Student: The starting design is an antibody Fv against a bacterial DUF2835 domain-containing protein.

The target sequence is: MLTMIRFEFGLHISSLEYLPYYRGEVRNVLARCADGRKVQFPATLLQPFVTSAGIRGSFVLTCDDDGKGAQLQRS

The starting Fv is: VH: EVQLVQSGAEVKKPGESLKISCKGSGYDFTDFWIGWVRQMPGKGLEWMGIIFTRTSTIRYSPSFQGQVTISADKSITTAYLQWSSLKASDTAMYYCARFLHPPKGEYWGQGTLVTVSS VL: DIVMTQTPLSSPVTLGQPASISCRSSQSLLYAYDVHLLSWLQQRPGQPPRLLIYDASNRFSGVPDRFSGSGAGTDFTLKISRVEAEDVGVYYCMQTLELIRTFGGGTKVEIK

In silico complex, binder last:
């Protein structure tokens, strides 16, 4: 039985700021959590949340304790 | 080499169920959307719906919501399009396509012809 | 929904002559900076669609340089500088600004 790790953070990425991810120039997102932790996750996890205005909102990243099985959900 | 290989042509009767498949290879299946596109005989292309294969996040075009089911199985890198009860008006060519949003290039399957007639 | 309108519906062309296809969207396809999320697809007779142009003007891998895209905002053009026999087919514009995409009605290119 694996313990799930949880990170909570906001994202406010404009459409302009998202271009490097779209072009593959930047592959990972670095986010700062409200609790002071930093988390880095694959940019492809953003795909369900991309709009014409970029990416905006509050999110929860969960993964197992070795960082695998990462899932991103809107909170 | 990126490939999307679809299941073979189907001949069905109204009221029958059907599940057609789209197998992706040559890339990380979980990094992309798979979408389904209908082309009715002699007509243009219509997006039916899309699935992000990492999370199974699904979006349907409004006219197809409730008409079909889209799903995927990551373990065999395959996406599916499914009807619970076919109608004659479902006769069409069905394509799958792989893409990102915003797009960075798309690859298309060869198509699956579905014929529904009495 | 973003409505895509293509003109002409049919474009008969003499071999070796240019062809031009127009596409208009019901709202701006500008995403950011100068990136307009408009794709062009080609469907040859009996074949699946294939991507020709993305982001209004970028040729996809393996697409001959006789195909070019241009435009901004709501108005876009696909040009074929010298039509060849293999270019016969139906061409579609497609907006990719929204997650759920929409196609234009198609333009049939044929040799006269």
């Amino acid at each position: 039985m694996l313990t799930m790790i949880r990170f909570e953070f906001g994202l406010h990425i404009s459409s302009l700021e998202y271009l490097p991810y779209y072009r593959g120039e930047v592959r990972n997102v670095l986010a700062r959590c409200a609790d002071g932790r930093k988390v880095q996750f694959p940019a492809t996890l953003l795909q369900p949340f991309v709009t014409s205005a970029g990416i905006r909102g509050s999110f929860v990243l969960t993964c197992d304790d070795d960082g695998k099985g990462a899932q991103l959900q809107r909170s | 080499e990126v490939q999307l290989v679809q299941s073979g042509a189907e001949v069905k009767k109204p009221g029958e169920s059907l599940k057609i498949s789209c197998k992706g290879s040559g890339y990380d299946f979980t990094d992309f959307w798979i979408g389904w596109v209908r082309q009715m005989p002699g007509k243009g292309l219509e997006w039916m719906g899309i699935i992000f294969t990492r999370t199974s996040t699904i979006r349907y075009s409004p006219s197809f919501q409730g008409q079909v089911t889209i799903s995927a199985d990551k373990s065999i890198t395959t996406a599916y399009l499914q009807w619970s009860s076919l109608k004659a008006s479902d006769t069409a060519m069905y394509y799958c396509a792989r893409f990102l949003h915003p797009p960075k290039g798309e690859y298309w399957g060869q198509g699956t012809l579905v014929t529904v007639s009495s | 929904d973003i409505v895509m309108t293509q003109t002409p519906l049919s474009s008969p062309v003499t071999l070796g002559q240019p062809a031009s296809i127009s596409c208009r969207s019901s709202q701006s396809l500008l995403y950011a900076y100068d990136v307009h999320l408009l794709s062009w697809l080609q469907q040859r007779p009996g074949q699946p669609p294939r991507l020709l142009i993305y982001d209004a003007s970028n040729r996809f891998s393996g697409v001959p340089d006789r195909f070019s895209g241009s435009g901004a905002g709501t108005d876009f053009t696909l040009k074929i500088s010298r039509v060849e026999a293999e270019d016969v087919g139906v061409y579609y514009c497609m907006q990719t600004l929204e997650l759920i995409r929409t196609f234009g009605g198609g333009t049939k290119v044929e040799i006269k």

How does it sit?

Tutor: Every structure and binding effect here is a computed estimate, plausible but not measured. H: and L: mark the binder's heavy and light chains, target residues have no prefix, and numbering is sequential along each chain.

H:Trp33 and H:Phe52 rest on Gln47 and Pro48 in one target helix. On another helical stretch, L:Tyr31 and L:Ala32 cover Ser15 and Leu19, and L:Asp55 hydrogen-bonds to Tyr22. CDR-H3 spans both patches.

Student: What does H:His101Trp do? That CDR-H3 histidine touches Val50, and its backbone hydrogen-bonds to Gln47.

Tutor: Predicted affinity is about the same, so the start remains the incumbent, our best design so far. Tryptophan keeps both contacts and extends along the target loop to Thr51 and Ser52, but the added surface brings no evident benefit here.

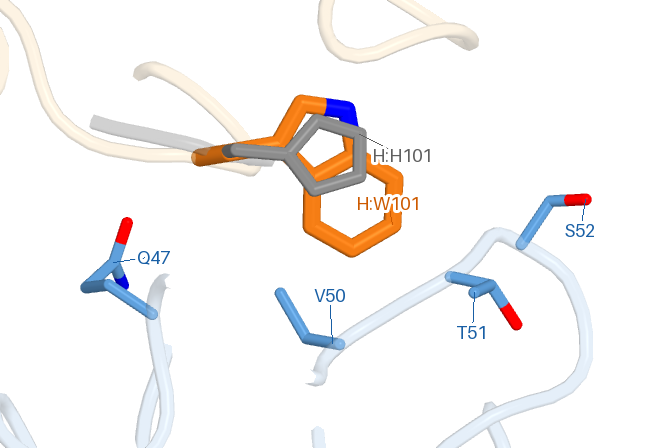
H:His101Trp beside Gln47, Val50, Thr51 and Ser52, with the old side chain gray, the new one orange and target residues blue. The close-ups each come from a single predicted structure, whose polar contacts are dashed; the description keeps to bonds found in a majority of the models.

Student: And H:Pro102Val? The proline lies against Tyr18 and Tyr22.

Tutor: The predicted effect is neutral, and the incumbent stays. Valine keeps Tyr22 but loses Tyr18, and the backbone hydrogen bond from H:Pro103 to Tyr22 disappears. H:Pro103 and L:Leu37 now press against Tyr22, which may compensate.

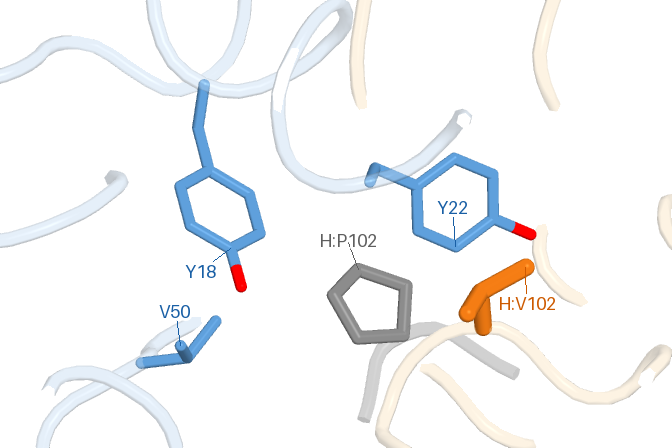
H:Pro102Val with Tyr18, Tyr22 and Val50.

Student: In CDR-L3, L:Leu97 contacts Ser52. How does L:Leu97Ser fare?

Tutor: It is expected to bind about equally well and is not kept. The smaller serine only grazes Ser52, suggesting that this contact contributes little.

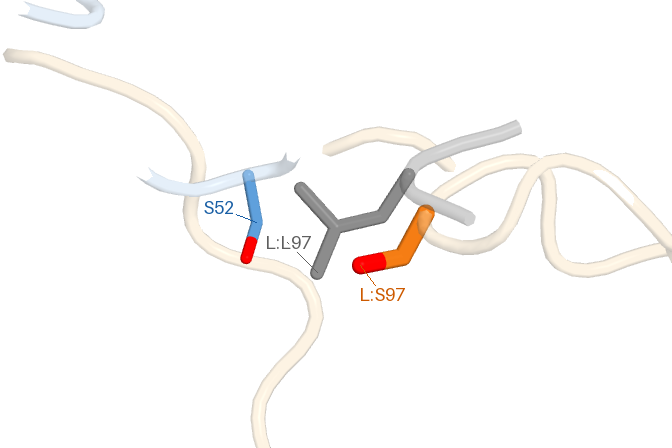
L:Leu97Ser next to Ser52.

Student: What about H:Asp31Glu together with H:Phe52Tyr? The CDR-H1 aspartate touches Thr44, and the CDR-H2 phenylalanine covers Thr44, Gln47 and Pro48.

Tutor: This variant is a poorer predicted binder than the incumbent. Its placement is too uncertain to read new contacts. The longer acid or the added hydroxyl might crowd the helix, but neither mutation can be singled out.

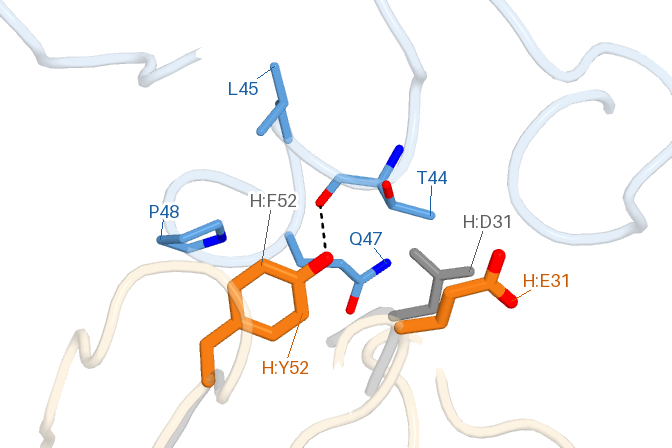
H:Asp31Glu and H:Phe52Tyr with Thr44, Leu45, Gln47 and Pro48.

Student: H:Trp33, in CDR-H1, lies on Gln47 and Pro48 and hydrogen-bonds to Gln47. What happens with H:Trp33Gln?

Tutor: Predicted affinity is lower, and no reliable binding arrangement emerges. Glutamine can still form hydrogen bonds, so the missing ingredient may be the broad ring.

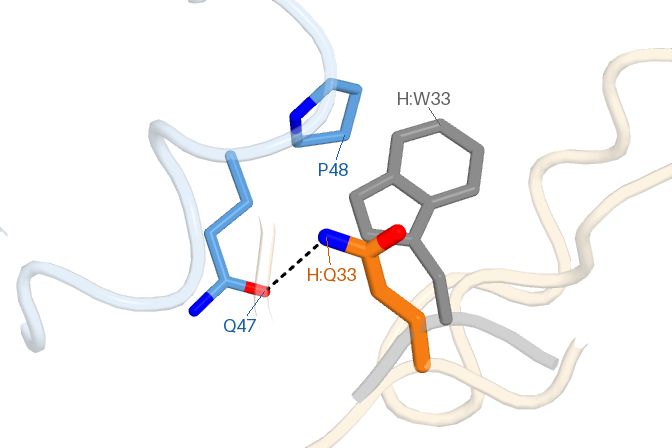
H:Trp33Gln beside Gln47 and Pro48.

Student: Suppose H:Phe52Asn is paired with L:Tyr31Pro. The phenylalanine meets Thr44, Gln47 and Pro48. The CDR-L1 tyrosine touches Ser15, Leu19 and Ser52, and its backbone bonds to Ser15.

Tutor: The pair is expected to make a weaker binder, and the model cannot place it with confidence. Two aromatic surfaces vanish, and proline also restricts the backbone and removes its amide hydrogen. Either mutation could be responsible.

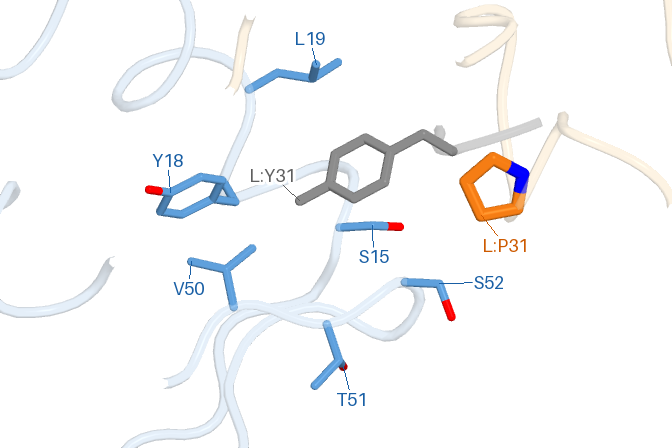
L:Tyr31Pro, laid onto the earlier design's pose, with Ser15, Tyr18, Leu19, Val50, Thr51 and Ser52.

Student: How about H:Lys104Trp? This CDR-H3 lysine leans on Tyr22 and hydrogen-bonds to the backbone of Arg23.

Tutor: The predicted effect is negative. There is no trustworthy geometry to inspect, but a rigid indole may fit badly where a slender, flexible chain reaches the target backbone.

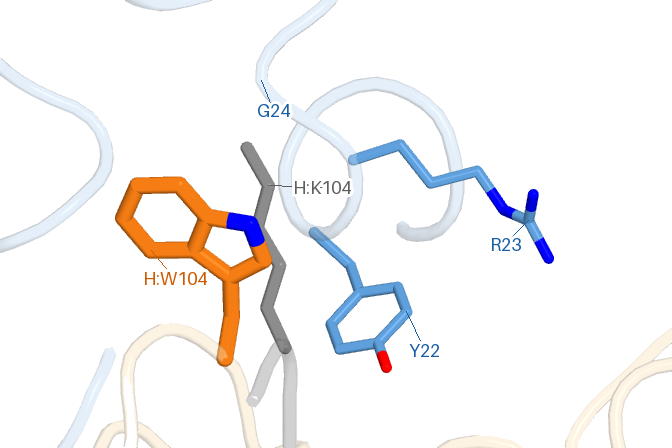
H:Lys104Trp near Tyr22, Arg23 and Gly24.

Student: What if H:Trp33Met replaces the ring that sits on Gln47 and Pro48?

Tutor: It is a poorer predicted binder, again with an unsettled pose, and the start is still the incumbent. Neither hydrophobic methionine nor polar glutamine substitutes, so this site probably benefits from tryptophan's combination of a flat face and a hydrogen-bond donor.

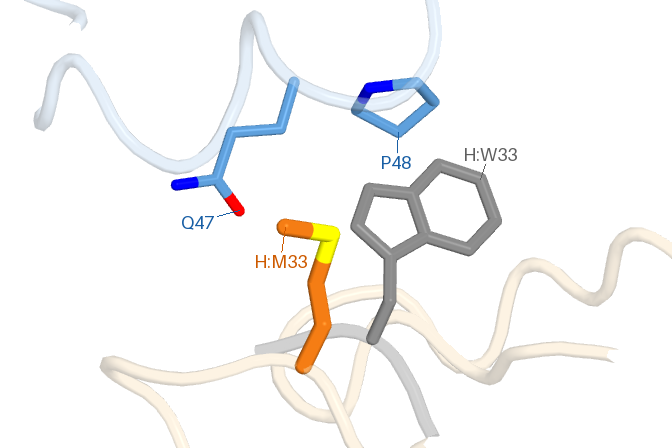
H:Trp33Met beside Gln47 and Pro48.

Student: L:Leu99, in CDR-L3, has no consistent contact with the target. What comes of L:Leu99Lys?

Tutor: Predicted affinity is higher, and this variant becomes the incumbent. Lysine hydrogen-bonds to the backbones of Gln47 and Val50. Its long chain likely delivers an amino group to carbonyls left available where the helix gives way to a loop.

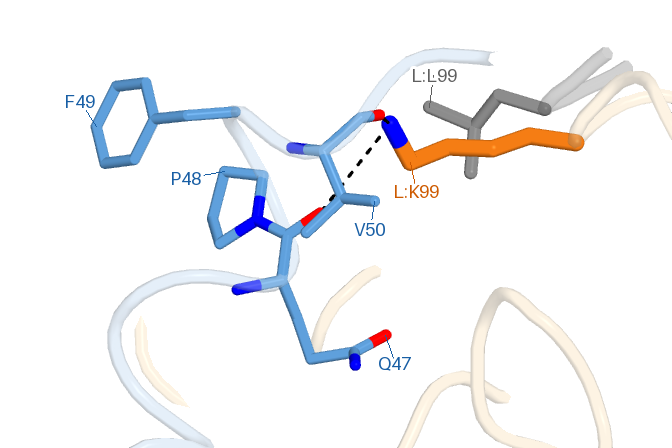
L:Leu99Lys with Gln47, Pro48, Phe49 and Val50.

Student: On that background, what does H:His101Trp do? The histidine still touches Val50 and bonds to Gln47 through its backbone.

Tutor: Here the predicted effect is positive, so it joins L:Leu99Lys in the incumbent. Tryptophan again keeps those contacts and adds Thr51 and Ser52. Elsewhere, L:Val35 leaves Leu19, and L:Tyr31 bonds to the backbone of Ser15 instead of using its own backbone.

The tryptophan's contacts match those in the earlier, neutral variant, so they don't explain the difference. Perhaps the lysine steadies the loop that the ring covers.

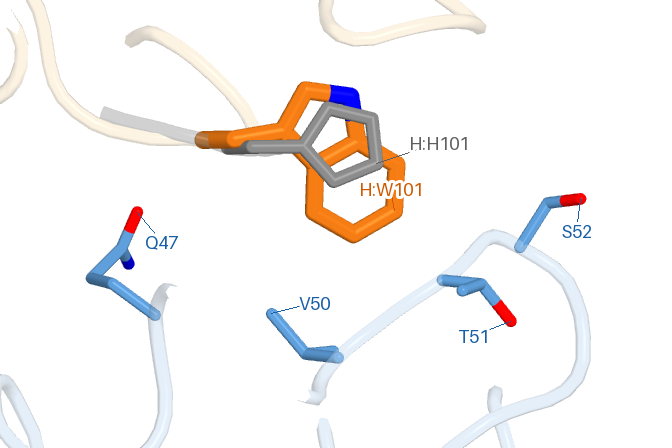
H:His101Trp with Gln47, Val50, Thr51 and Ser52.

Student: Consider H:Leu100Trp with L:Phe60Ala. The CDR-H3 leucine touches Gln47, while the CDR-L2 phenylalanine makes no lasting target contact.

Tutor: This variant is expected to be a stronger binder, and both mutations are carried forward. Tryptophan retains Gln47 and reaches Tyr18 and Tyr21, while L:Ala60 stays off the target. H:Arg59 gains a hydrogen bond to the backbone of Pro48, H:Asp31 now bonds to Thr44 through its own backbone, and L:Tyr31 returns to its original Ser15 bond.

A large ring bridging both helical patches is a plausible cause, though neither mutation is tested alone.

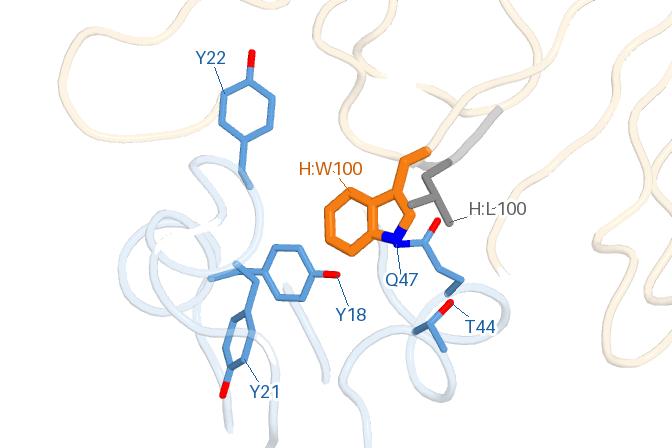
H:Leu100Trp among Tyr18, Tyr21, Tyr22, Thr44 and Gln47.

Student: What does H:Pro102Leu do to this incumbent, where the proline still meets Tyr18 and Tyr22?

Tutor: Predicted affinity is much lower. As with valine, the Tyr18 contact and the H:Pro103 hydrogen bond go, while H:Pro103 and L:Leu37 settle against Tyr22. This time H:Lys104 also loses Tyr22, and H:Trp101 loses Ser52. The larger leucine, still touching Tyr22, may displace the loop, although the background also differs from valine's.

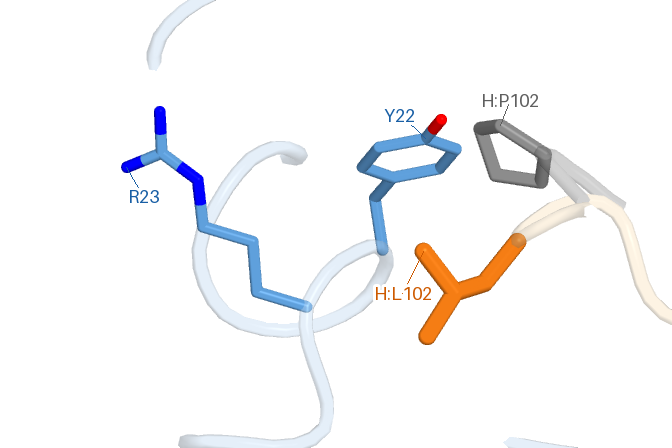
H:Pro102Leu near Tyr22 and Arg23, with the old binder laid onto the new pose.

Student: And L:Tyr54Asp? That framework tyrosine only brushes Tyr22.

Tutor: It is a far poorer predicted binder. Aspartate makes no stable target contact, but losing so light a touch hardly explains the drop. The ring may support neighboring loops, or a second negative charge beside L:Asp55 may be unfavorable.

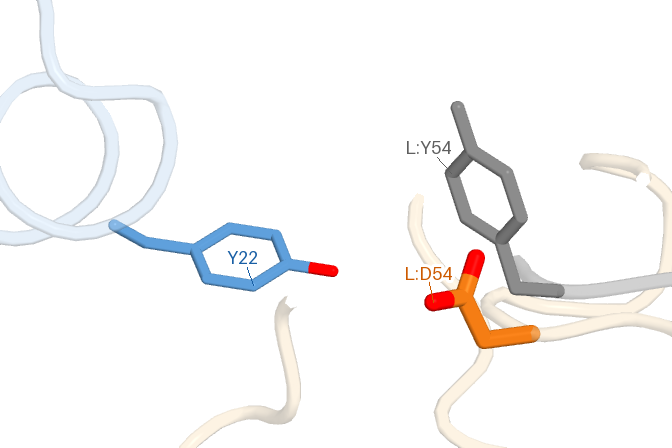
L:Tyr54Asp with Tyr22.

Student: L:Lys99 bonds to the backbones of Gln47 and Val50. How does L:Lys99Tyr compare?

Tutor: The predicted effect is strongly negative, so lysine stays. Tyrosine bonds to both backbones too and even adds packing against Val50, while H:Trp101 loses Ser52. Since lysine outdoes both leucine and tyrosine, its charge or flexibility probably matters beyond the hydrogen bonds themselves.

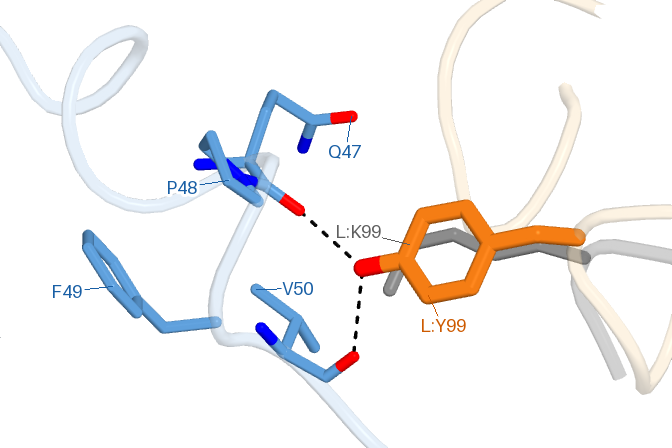
L:Lys99Tyr with Gln47, Pro48, Phe49 and Val50.

Student: What about H:Phe99Val? This CDR-H3 phenylalanine has no persistent contact with the target.

Tutor: The variant is expected to be a much weaker binder. Valine doesn't engage the target either, and only the H:Asp31 backbone bond to Thr44 is lost. The contacts explain little, but the ring may brace CDR-H3 from within.

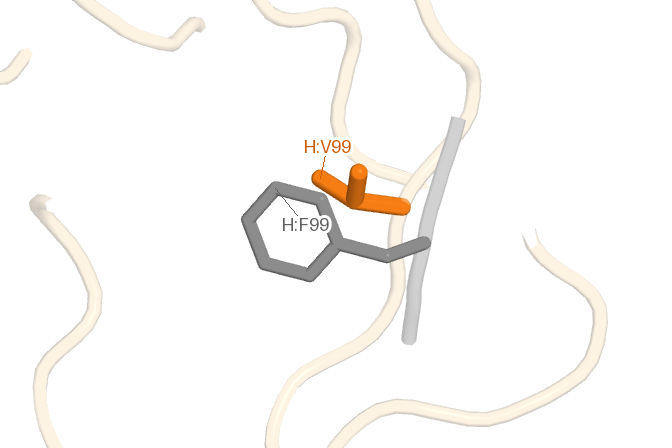
H:Phe99Val, with no target residue near enough to be drawn.

Student: And H:Pro102Tyr, placing an aromatic ring where proline meets Tyr18 and Tyr22?

Tutor: Predicted affinity is far lower than the incumbent's. Tyrosine touches Tyr22 and Arg23 but not Tyr18, and L:Leu37 picks up Tyr22. The backbone bonds from H:Asp31 to Thr44 and H:Pro103 to Tyr22 disappear. As with leucine, H:Lys104 loses Tyr22, suggesting that bulk here disturbs the loop's fit.

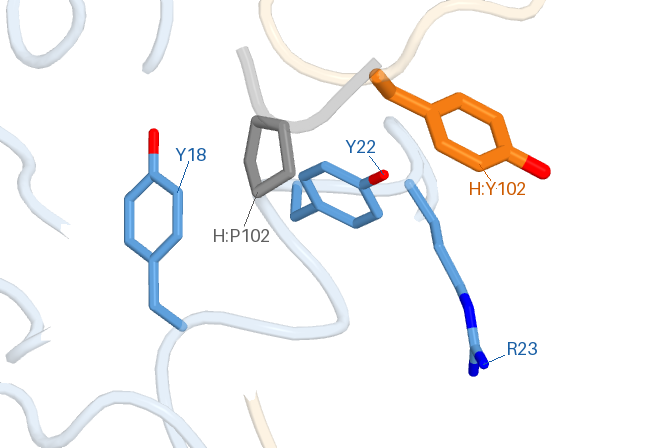
H:Pro102Tyr with Tyr18, Tyr22 and Arg23.

Student: Which design is best overall?

Tutor: The incumbent carrying L:Leu99Lys, H:His101Trp, H:Leu100Trp and L:Phe60Ala. It is a far better predicted binder than the start, with a confidently modelled interface.

Its sequence is: VH: EVQLVQSGAEVKKPGESLKISCKGSGYDFTDFWIGWVRQMPGKGLEWMGIIFTRTSTIRYSPSFQGQVTISADKSITTAYLQWSSLKASDTAMYYCARFWWPPKGEYWGQGTLVTVSS VL: DIVMTQTPLSSPVTLGQPASISCRSSQSLLYAYDVHLLSWLQQRPGQPPRLLIYDASNRASGVPDRFSGSGAGTDFTLKISRVEAEDVGVYYCMQTLEKIRTFGGGTKVEIK

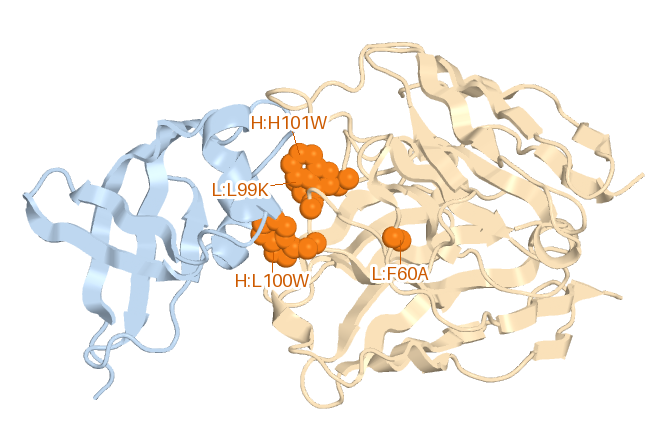
The whole final complex, with the target pale blue, the binder pale orange and side chains that differ from the start as orange spheres.

Student: So what does this target want from a binder?

Tutor: The predictions favor aromatic surfaces around Gln47 and Pro48, supplied by H:Trp33 and H:Phe52, with a flexible, positive donor at L:99 reaching the target backbone. Alongside that lysine, they favor tryptophan at H:101 over the loop from Val50 to Ser52. Tryptophan at H:100 probably helps by bridging to Tyr18 and Tyr21, though the evidence for it, as for H:Phe52 and L:Tyr31, comes only from paired mutations.

Around Tyr22, they favor a compact residue at H:102, with proline the safest, and lysine over tryptophan at H:104. L:97 appears more tolerant. They argue against bulk at H:102, tyrosine at L:99, and stripping the rings from H:Trp33, H:Phe99 or L:Tyr54, even though those last two have little or no contact with the target.